Researcher: The target is a KTSC domain-containing protein from an unclassified Curtobacterium: MRRVPVQGGNLVSVGYDEQESALEVEFVGGAVRLYFEVPQSVFEGFVAAQDAGANVGLYFDVRVNRGGYRYLEI

The starting nanobody is: EVQLVESGGGLVQAGGSLRLFCAASGFTFSNYLYAWLRQAPGKRREWVATILPSGRTYYADSVKDRFTISRDNAKNTVSLQMNSLKPEDTAIYFCARADLYERNGYWGQEQYWGQGTQVTVSS

The two are predicted to dock like this:
């Protein structure tokens, strides 16, 4: 699983399993969500936003929270 | 009331097999995501496997090719077939249900857990 640390939007890190198309998101406070059927482009957008110093929390809200992906909180 | 009851746990030798069952009641079974999670003493709860309403399955790397999650919509059950068991598979196994809902254009989820069933794998 590829994992990157992130800042913003109450997020700590984001990981992606390319073989399963699963996105793992760690939040401040220790909660973890595993999102299913997430395109790799969504994860690459996290990497791009973090690398550019952009608002990662807004990115998460728009592409993931509003994306309708089913998830499990671990 | 949503109710999830796990069963099928027990003591088994390394290399052996067990099949866990999760009986679901209270609502239409087929519309929800179901998952197995596990927690060993002193460790964080760990994701094991997920089955979507579509029937598509996902597995943690540590159990891939050894465990199989399945659902039987007619019987309102979710199963976990566990083969080639190892001592590190020892844990309480929980069945979970996650309900996707939409409110004002935002998607959220509500999640429910069973009480768990103990699996112990001896060397």
């Amino acid at each position: 699983m590829r994992r990157v640390p992130v800042q913003g939007g109450n997020l700590v890190s984001v990981g992606y399993d390319e073989q399963e198309s699963a996105l793992e998101v760690e939040f401040v406070g220790g909660a973890v969500r595993l999102y299913f059927e997430v395109p790799q482009s969504v994860f690459e957008g996290f990497v791009a936003a973090q690398d550019a110093g952009a608002n990662v929390g807004l990115y998460f809200d728009v592409r993931v929270n509003r994306g309708g992906y089913r998830y499990l909180e671990i | 009331e949503v109710q999830l009851v796990e069963s099928g746990g027990g003591l088994v030798q390394a290399g052996g097999s067990l099949r866990l069952f999760c009986a679901a009641s209270g609502f239409t079974f087929s519309n929800y995501l179901y998952a197995w999670l596990r927690q060993a003493p002193g460790k964080r709860r760990e994701w094991v496997a997920t089955i979507l309403p579509s029937g598509r399955t996902y597995y943690a790397d540590s159990v891939k090719d050894r465990f199989t999650i399945s659902r039987d919509n007619a019987k309102n059950t979710v199963s976990l077939q566990m083969n080639s068991l190892k001592p590190e598979d020892t844990a309480i196994y929980f069945c979970a249900r996650a309900d996707l809902y939409e409110r004002n254009g935002y998607w959220g989820q509500e999640q429910y857990w069973g009480q768990g069933t103990q699996v112990t794998v001896s060397s």

Modeller: All structures and binding changes here are computed, not measured.

Researcher: Binder Leu33 rests on target Phe36, and binder Trp107 on target Arg66 and Gly68. After Leu33Asn and Trp107Gln, is the binder predicted to attach better?

Modeller: No, far less well, so both are dropped. The variant has no reliable placement on the target. Swapping two hydrophobic side chains for polar ones may remove too much packing.

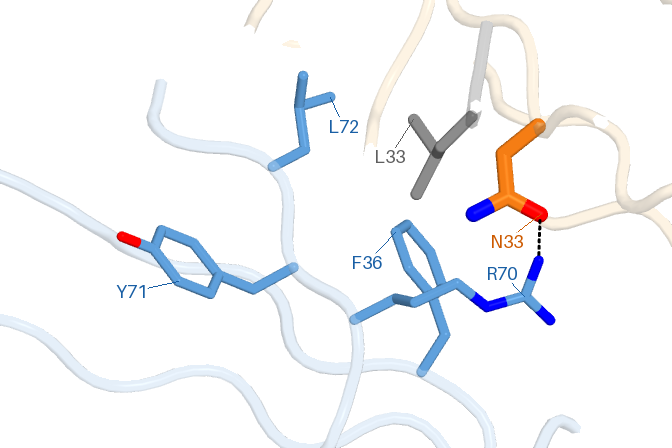
Leu33Asn, with the old side chain gray, the new one orange, and target Phe36, Arg70, Tyr71 and Leu72 blue. These views use one predicted model apiece and draw its polar contacts as dashes; a bond that most other predictions lack is treated as absent in the text.

Researcher: Binder Asn31 grazes target Arg70, while binder Tyr58 lies against target Glu20 and Phe36. If the starting design acquires Asn31Phe and Tyr58Leu, which way does predicted binding move?

Modeller: Upward, making this the running best. Both new residues keep the old partners, so the contacts explain neither the gain nor which mutation supplies it.

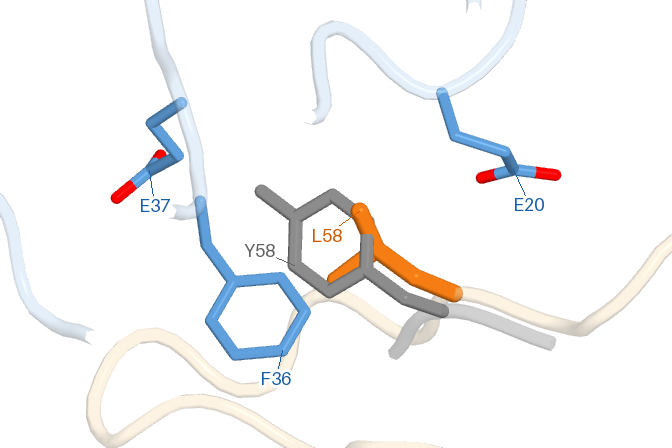
Tyr58Leu beside target Glu20, Phe36 and Glu37.

Researcher: In the binder's CDR2 loop, Leu52 touches target Phe36 and Glu37, and Pro53 meets target Arg70. Briefly: Leu52Val with Pro53His, and binding?

Modeller: They greatly impair it in the prediction, and neither stays. Val52 reaches only target Glu37, His53 has no stable partner, and binder Gln111 stops packing against target Glu73. Valine may be too short, and losing proline may loosen the loop.

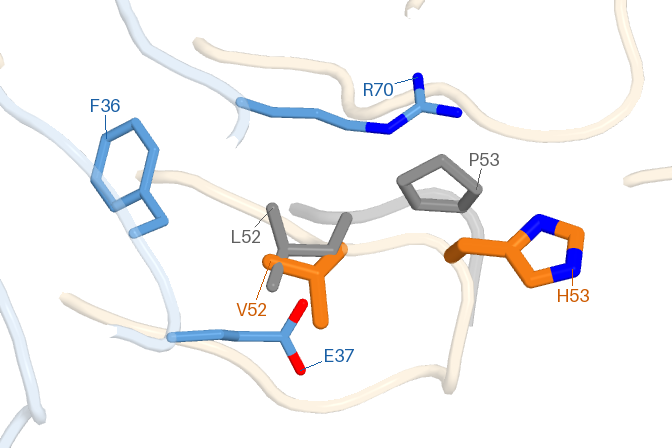
Leu52Val and Pro53His near target Phe36, Glu37 and Arg70.

Researcher: Binder Phe31 skims target Arg70, and Trp107 in CDR3 now rests only on target Gly68. After Phe31Asn and Trp107Tyr, is attachment expected to improve?

Modeller: Yes, and this becomes the running best. The restored Asn31 remains marginal, while Tyr107 lies against both target Arg66 and Gly68. The smaller ring may fit there better, though the reversion could also contribute.

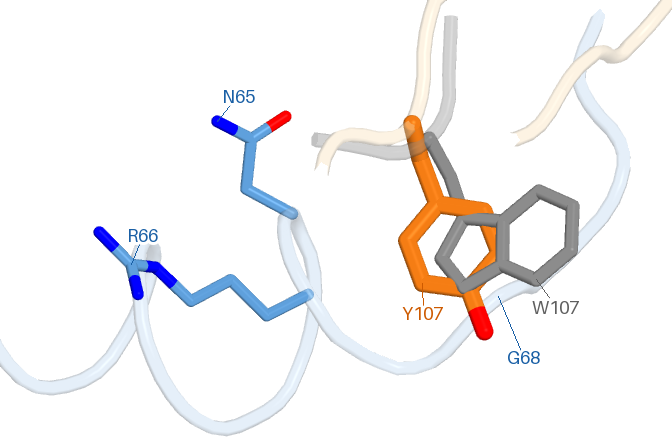
Trp107Tyr alongside target Asn65, Arg66 and Gly68.

Researcher: Binder Leu52 covers target Phe36 and Glu37, and binder Leu58 covers target Glu20 and Phe36. Where would Leu52Lys and Leu58Met take predicted binding?

Modeller: Sharply downward, so both are discarded. Lys52 forms a salt bridge with target Glu37 but leaves Phe36, and Met58 loses target Glu20. Binder Leu37 and Pro53 also lose their packing. The new charge pair apparently cannot repay the lost nonpolar contact.

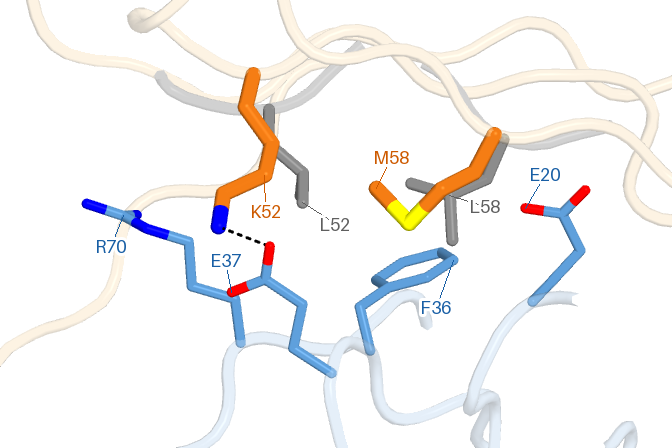
Leu58Met and Leu52Lys with target Glu20, Phe36, Glu37 and Arg70.

Researcher: Binder Thr50 touches target Phe36. Binder Gln109 lies against target Tyr71 and hydrogen-bonds to its backbone. What do Thr50Phe and Gln109Ile do to binding?

Modeller: They are predicted to impair it severely and are dropped. No dependable bound arrangement emerges. Phenylalanine may crowd the interface, and isoleucine's side chain cannot hydrogen-bond, so either could be responsible.

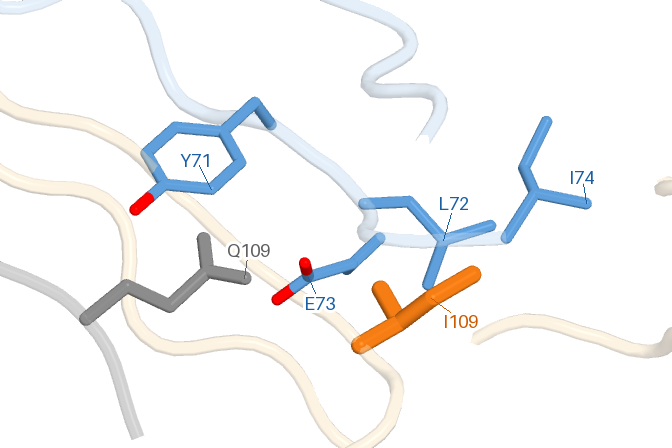
Gln109Ile, overlaid on the earlier design's pose, near target Tyr71, Leu72, Glu73 and Ile74.

Researcher: Binder Leu52 sits against target Phe36 and Glu37, and binder Arg56 forms a salt bridge with that glutamate. After Leu52Tyr and Arg56Ser, is modelled attachment better?

Modeller: No, it is much poorer, and neither is kept. Tyr52 retains both partners, but Ser56 loses the bridge and binder Trp47 leaves target Leu72. New contacts from binder Asn31 to target Arg70 and binder Trp113 to target Glu73 seem insufficient compensation.

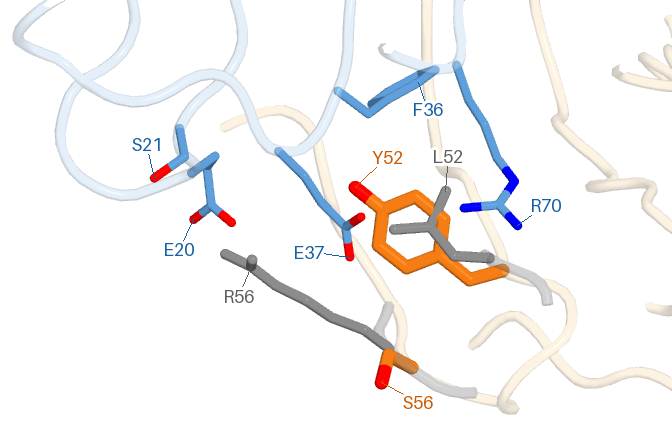
Leu52Tyr and Arg56Ser near target Glu20, Phe36, Glu37 and Arg70.

Researcher: Binder Ala35 in CDR1 meets target Leu72, and binder Ala98 brushes target Tyr71. With Ala35His and Ala98Val, which way would binding go?

Modeller: Far downward, by prediction, so the running best stands. His35 touches target Phe36 and Leu72, and Val98 remains peripheral. However, binder Leu52, Pro53 and Arg56 lose contacts with target Phe36, Arg70 and Glu37, respectively. Added bulk may push CDR2 away.

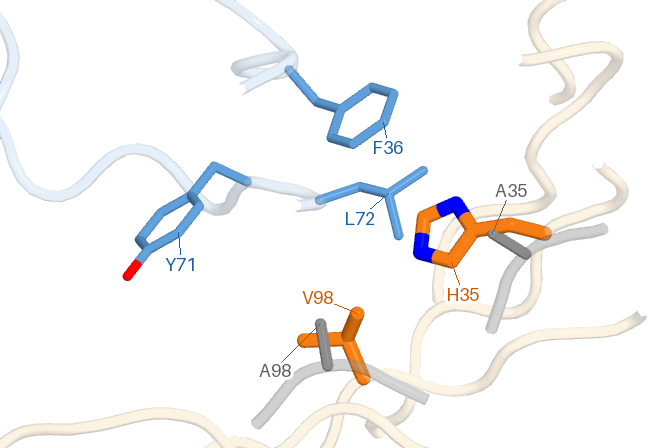
Ala35His and Ala98Val beside target Phe36, Tyr71 and Leu72.

Researcher: Binder Asn31 hardly reaches target Arg70, while binder Ala35 contacts target Leu72. In short, what is the effect of Asn31Trp with Ala35Leu?

Modeller: Predicted binding suffers greatly, and both are rejected. The binder cannot be placed with confidence. Crowding at position 35 is again plausible, although the tryptophan could also interfere.

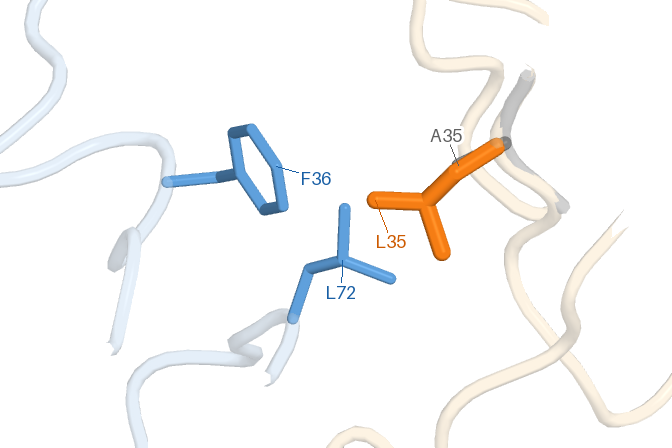
Ala35Leu, superimposed on the earlier design's pose, with target Phe36 and Leu72.

Researcher: Binder Leu58 meets target Glu20 and Phe36, and binder Leu100 leans on target Arg70. After Leu58Phe and Leu100Thr, is the binder expected to attach better?

Modeller: No, about as before, so the running best is unchanged. Phe58 adds target Glu37, which binder Arg56 now also packs against. Thr100 only grazes target Arg70, and binder Gln111 leaves target Leu72. Gains and losses may cancel.

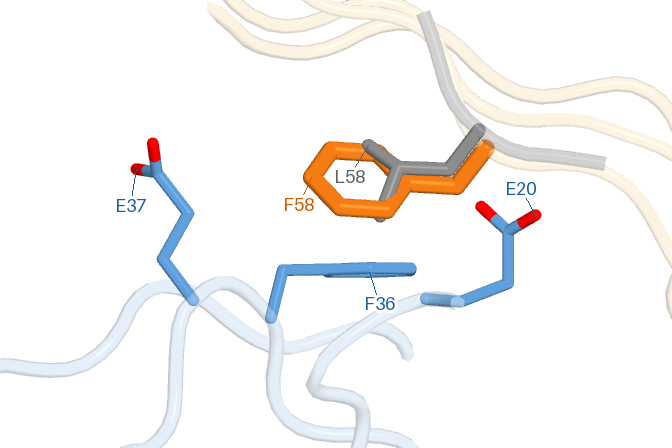
Leu58Phe next to target Glu20, Phe36 and Glu37.

Researcher: Suppose those same leucines, with the same contacts, undergo Leu58Tyr and Leu100Gln. Which way does predicted binding move?

Modeller: Downward, so the leucines stay. Tyr58 keeps target Glu20 and Phe36, while Gln100 trades packing on target Arg70 for hydrogen bonds to the backbone of target Gly68 and Tyr69. Binder Gln111 again leaves target Leu72. Polar groups must shed water to pair up, so the new bonds may yield little.

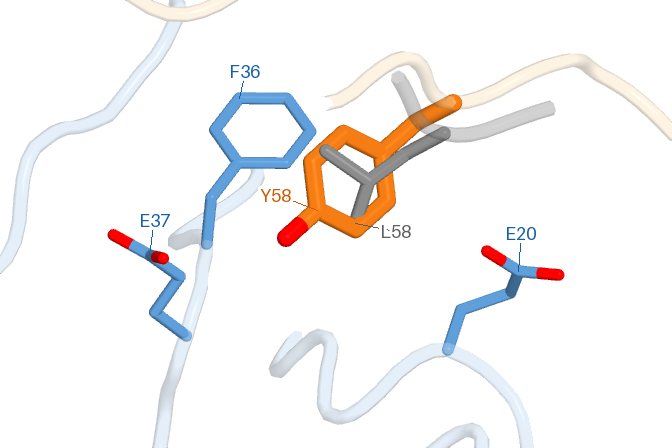
Leu58Tyr with target Glu20, Phe36 and Glu37.

Researcher: In CDR3, Glu102 has no lasting target contact, while Gln109 touches target Tyr71 and bonds to its backbone. Briefly: Glu102Lys with Gln109Asn, and binding?

Modeller: They improve it in the prediction, and both join the running best. Asn109 keeps those contacts and adds a hydrogen bond from its own backbone to target Tyr71, which binder Leu100 now touches too. The shorter amide may draw the chains together. Lys102 still has no steady partner, but its charge could suit this acidic target.

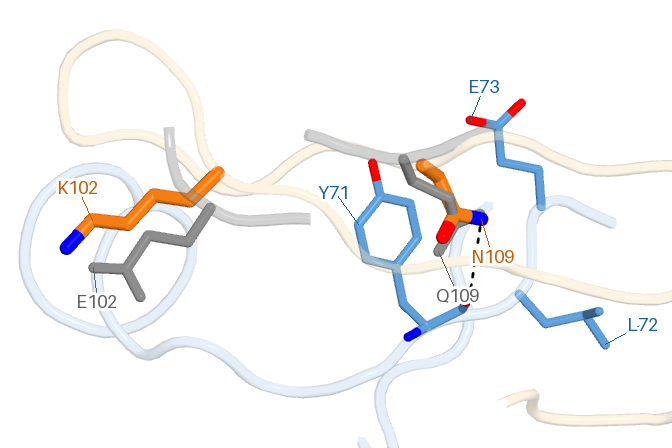
Gln109Asn and Glu102Lys, shown with target Tyr71, Leu72 and Glu73.

Researcher: Binder Thr50 rests on target Phe36, and binder Asn109 holds target Tyr71. After Thr50Ile and Asn109Tyr, is computed attachment stronger?

Modeller: No, far weaker, and both are dropped. Ile50 adds target Leu72. Tyr109 bonds to the backbone of target Tyr71 and Glu73, but its own backbone bond disappears. Binder Trp47 shifts from target Phe36 and Leu72 to Ile74, and binder Arg56 from target Glu37 to Glu20. The larger residues seem to displace their neighbours.

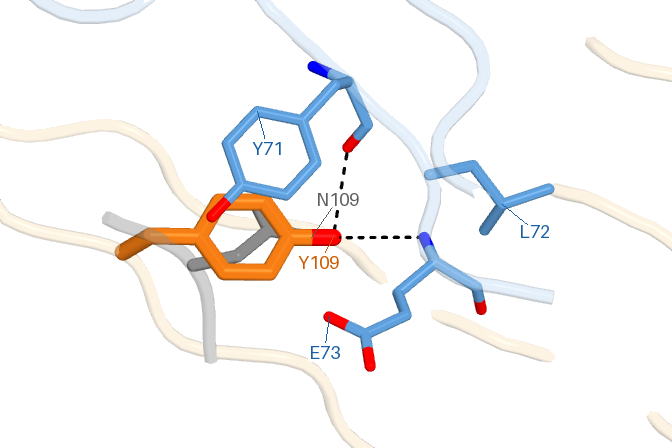
Asn109Tyr beside target Tyr71, Leu72 and Glu73.

Researcher: Binder Tyr59 lightly touches target Asp17 and Glu20, and binder Asn109 is bonded to target Tyr71. Where would Tyr59Arg and Asn109Thr send predicted binding?

Modeller: Steeply downward, so neither stays. Arg59 brushes only target Glu20, and Thr109 keeps the same kinds of contact as asparagine. Binder Trp47 loses target Leu72, and binder Leu100 loses target Tyr71. That may matter, but the contacts hardly explain so large a fall.

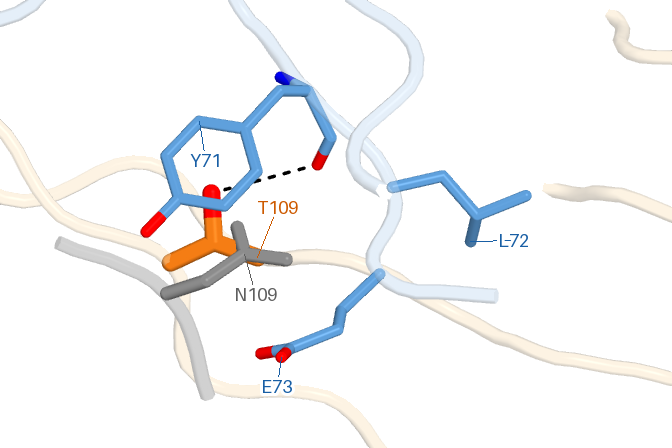
Asn109Thr near target Tyr71, Leu72 and Glu73.

Researcher: Binder Ala35 abuts target Leu72, and binder Leu52 spans target Phe36 and Glu37. How do Ala35Leu and Leu52Asn affect binding?

Modeller: They are predicted to impair it greatly and are discarded. With no trustworthy bound structure, I can only suggest crowding at position 35, lost hydrophobic contact at 52, or both.

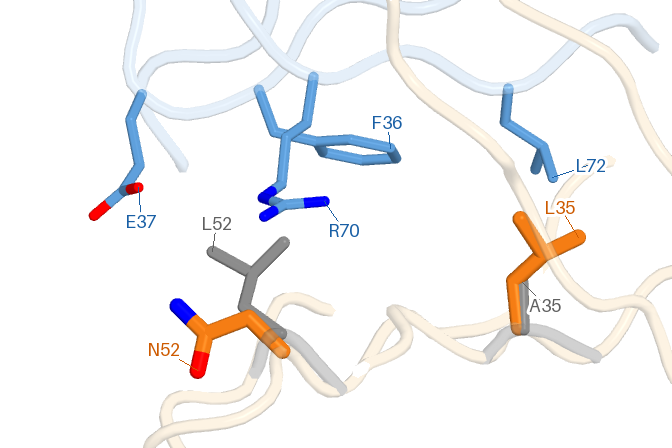
Leu52Asn and Ala35Leu, laid onto the earlier design's pose, with target Phe36, Glu37, Arg70 and Leu72.

Researcher: Binder Ala98 and Gly108 both skim target Tyr71. After Ala98Gly and Gly108Ala, is the binder predicted to attach better?

Modeller: No, less well, so neither is kept. Gly98 grazes target Leu72, and Ala108 target Tyr71. Binder Leu33 gains target Leu72, but binder Ala35 and Leu37 lose it, and Leu37 also leaves target Ile74. Moving a glycine may reshape CDR3 and disturb nearby packing.

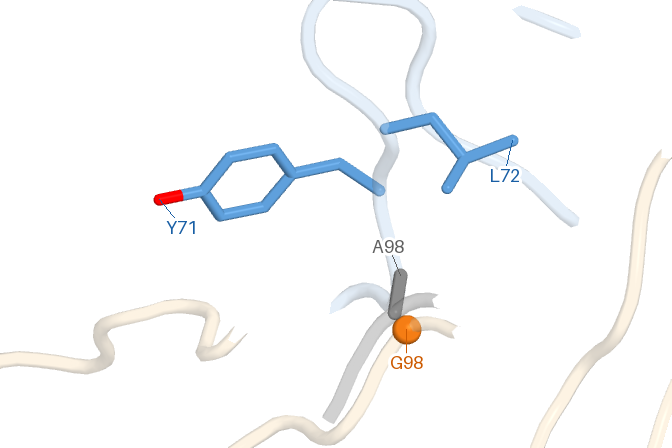
Ala98Gly alongside target Tyr71 and Leu72.

Researcher: Binder Ala35 touches target Leu72, and binder Leu58 target Glu20 and Phe36. If the running best acquires Ala35Trp and Leu58Lys, which way does expected binding move?

Modeller: Far downward, and both are rejected. The prediction settles on no convincing complex. Tryptophan probably overfills position 35, while lysine may be a poor neighbour for target Phe36.

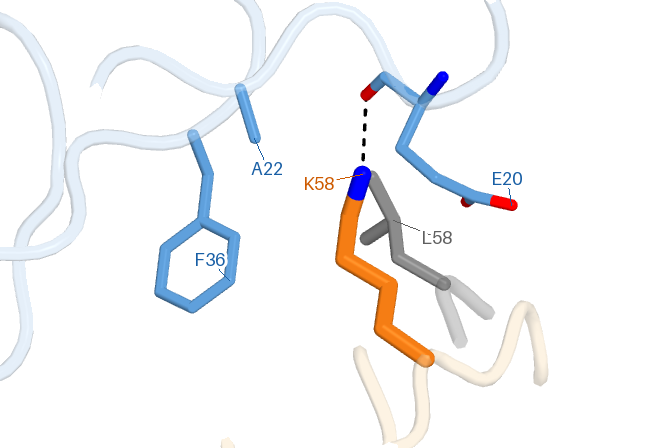
Leu58Lys, overlaid on the earlier design's pose, near target Glu20, Ala22 and Phe36.

Researcher: Which design is best overall?

Modeller: The one carrying Tyr58Leu, Glu102Lys, Trp107Tyr and Gln109Asn. It has a confidently modelled interface and is predicted to bind far better than the start: EVQLVESGGGLVQAGGSLRLFCAASGFTFSNYLYAWLRQAPGKRREWVATILPSGRTLYADSVKDRFTISRDNAKNTVSLQMNSLKPEDTAIYFCARADLYKRNGYYGNEQYWGQGTQVTVSS

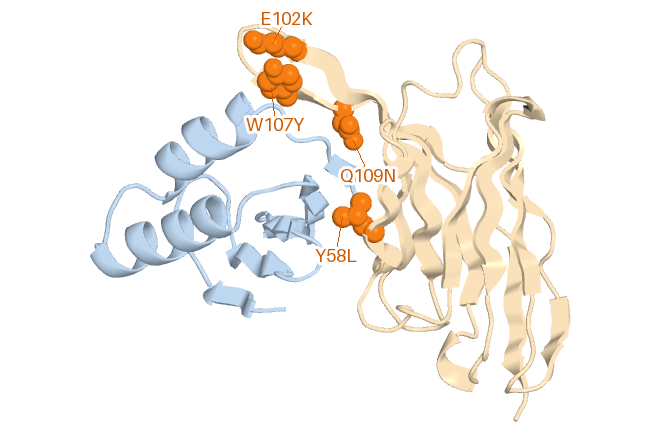
The final complex, with the target pale blue, the binder pale orange, and side chains that differ from the start as orange spheres.

Researcher: What does this target want from a binder?

Modeller: The predictions favor snug, largely hydrophobic cover for two target residues. Phe36 is met by binder Leu33, Trp47, Thr50, Leu52 and Leu58, and Leu72 mainly by binder Ala35, Leu37 and Trp47. Beside that patch, positive binder residues Arg56 and Lys64 pair with target Glu37 and Glu20.

In CDR3, they favor tyrosines at 106 and 107 around target Arg66, and the amides Asn109 and Gln111 bonding to the backbone of target Tyr71 and Glu73.

Because the mutations come in pairs, individual preferences remain inferences. Still, the predictions argue against enlarging binder Ala35 or Thr50, replacing Leu52, or putting a bulky or beta-branched residue at 109. They favor preserving the packing on target Phe36 and Leu72 over adding polar contacts at its expense.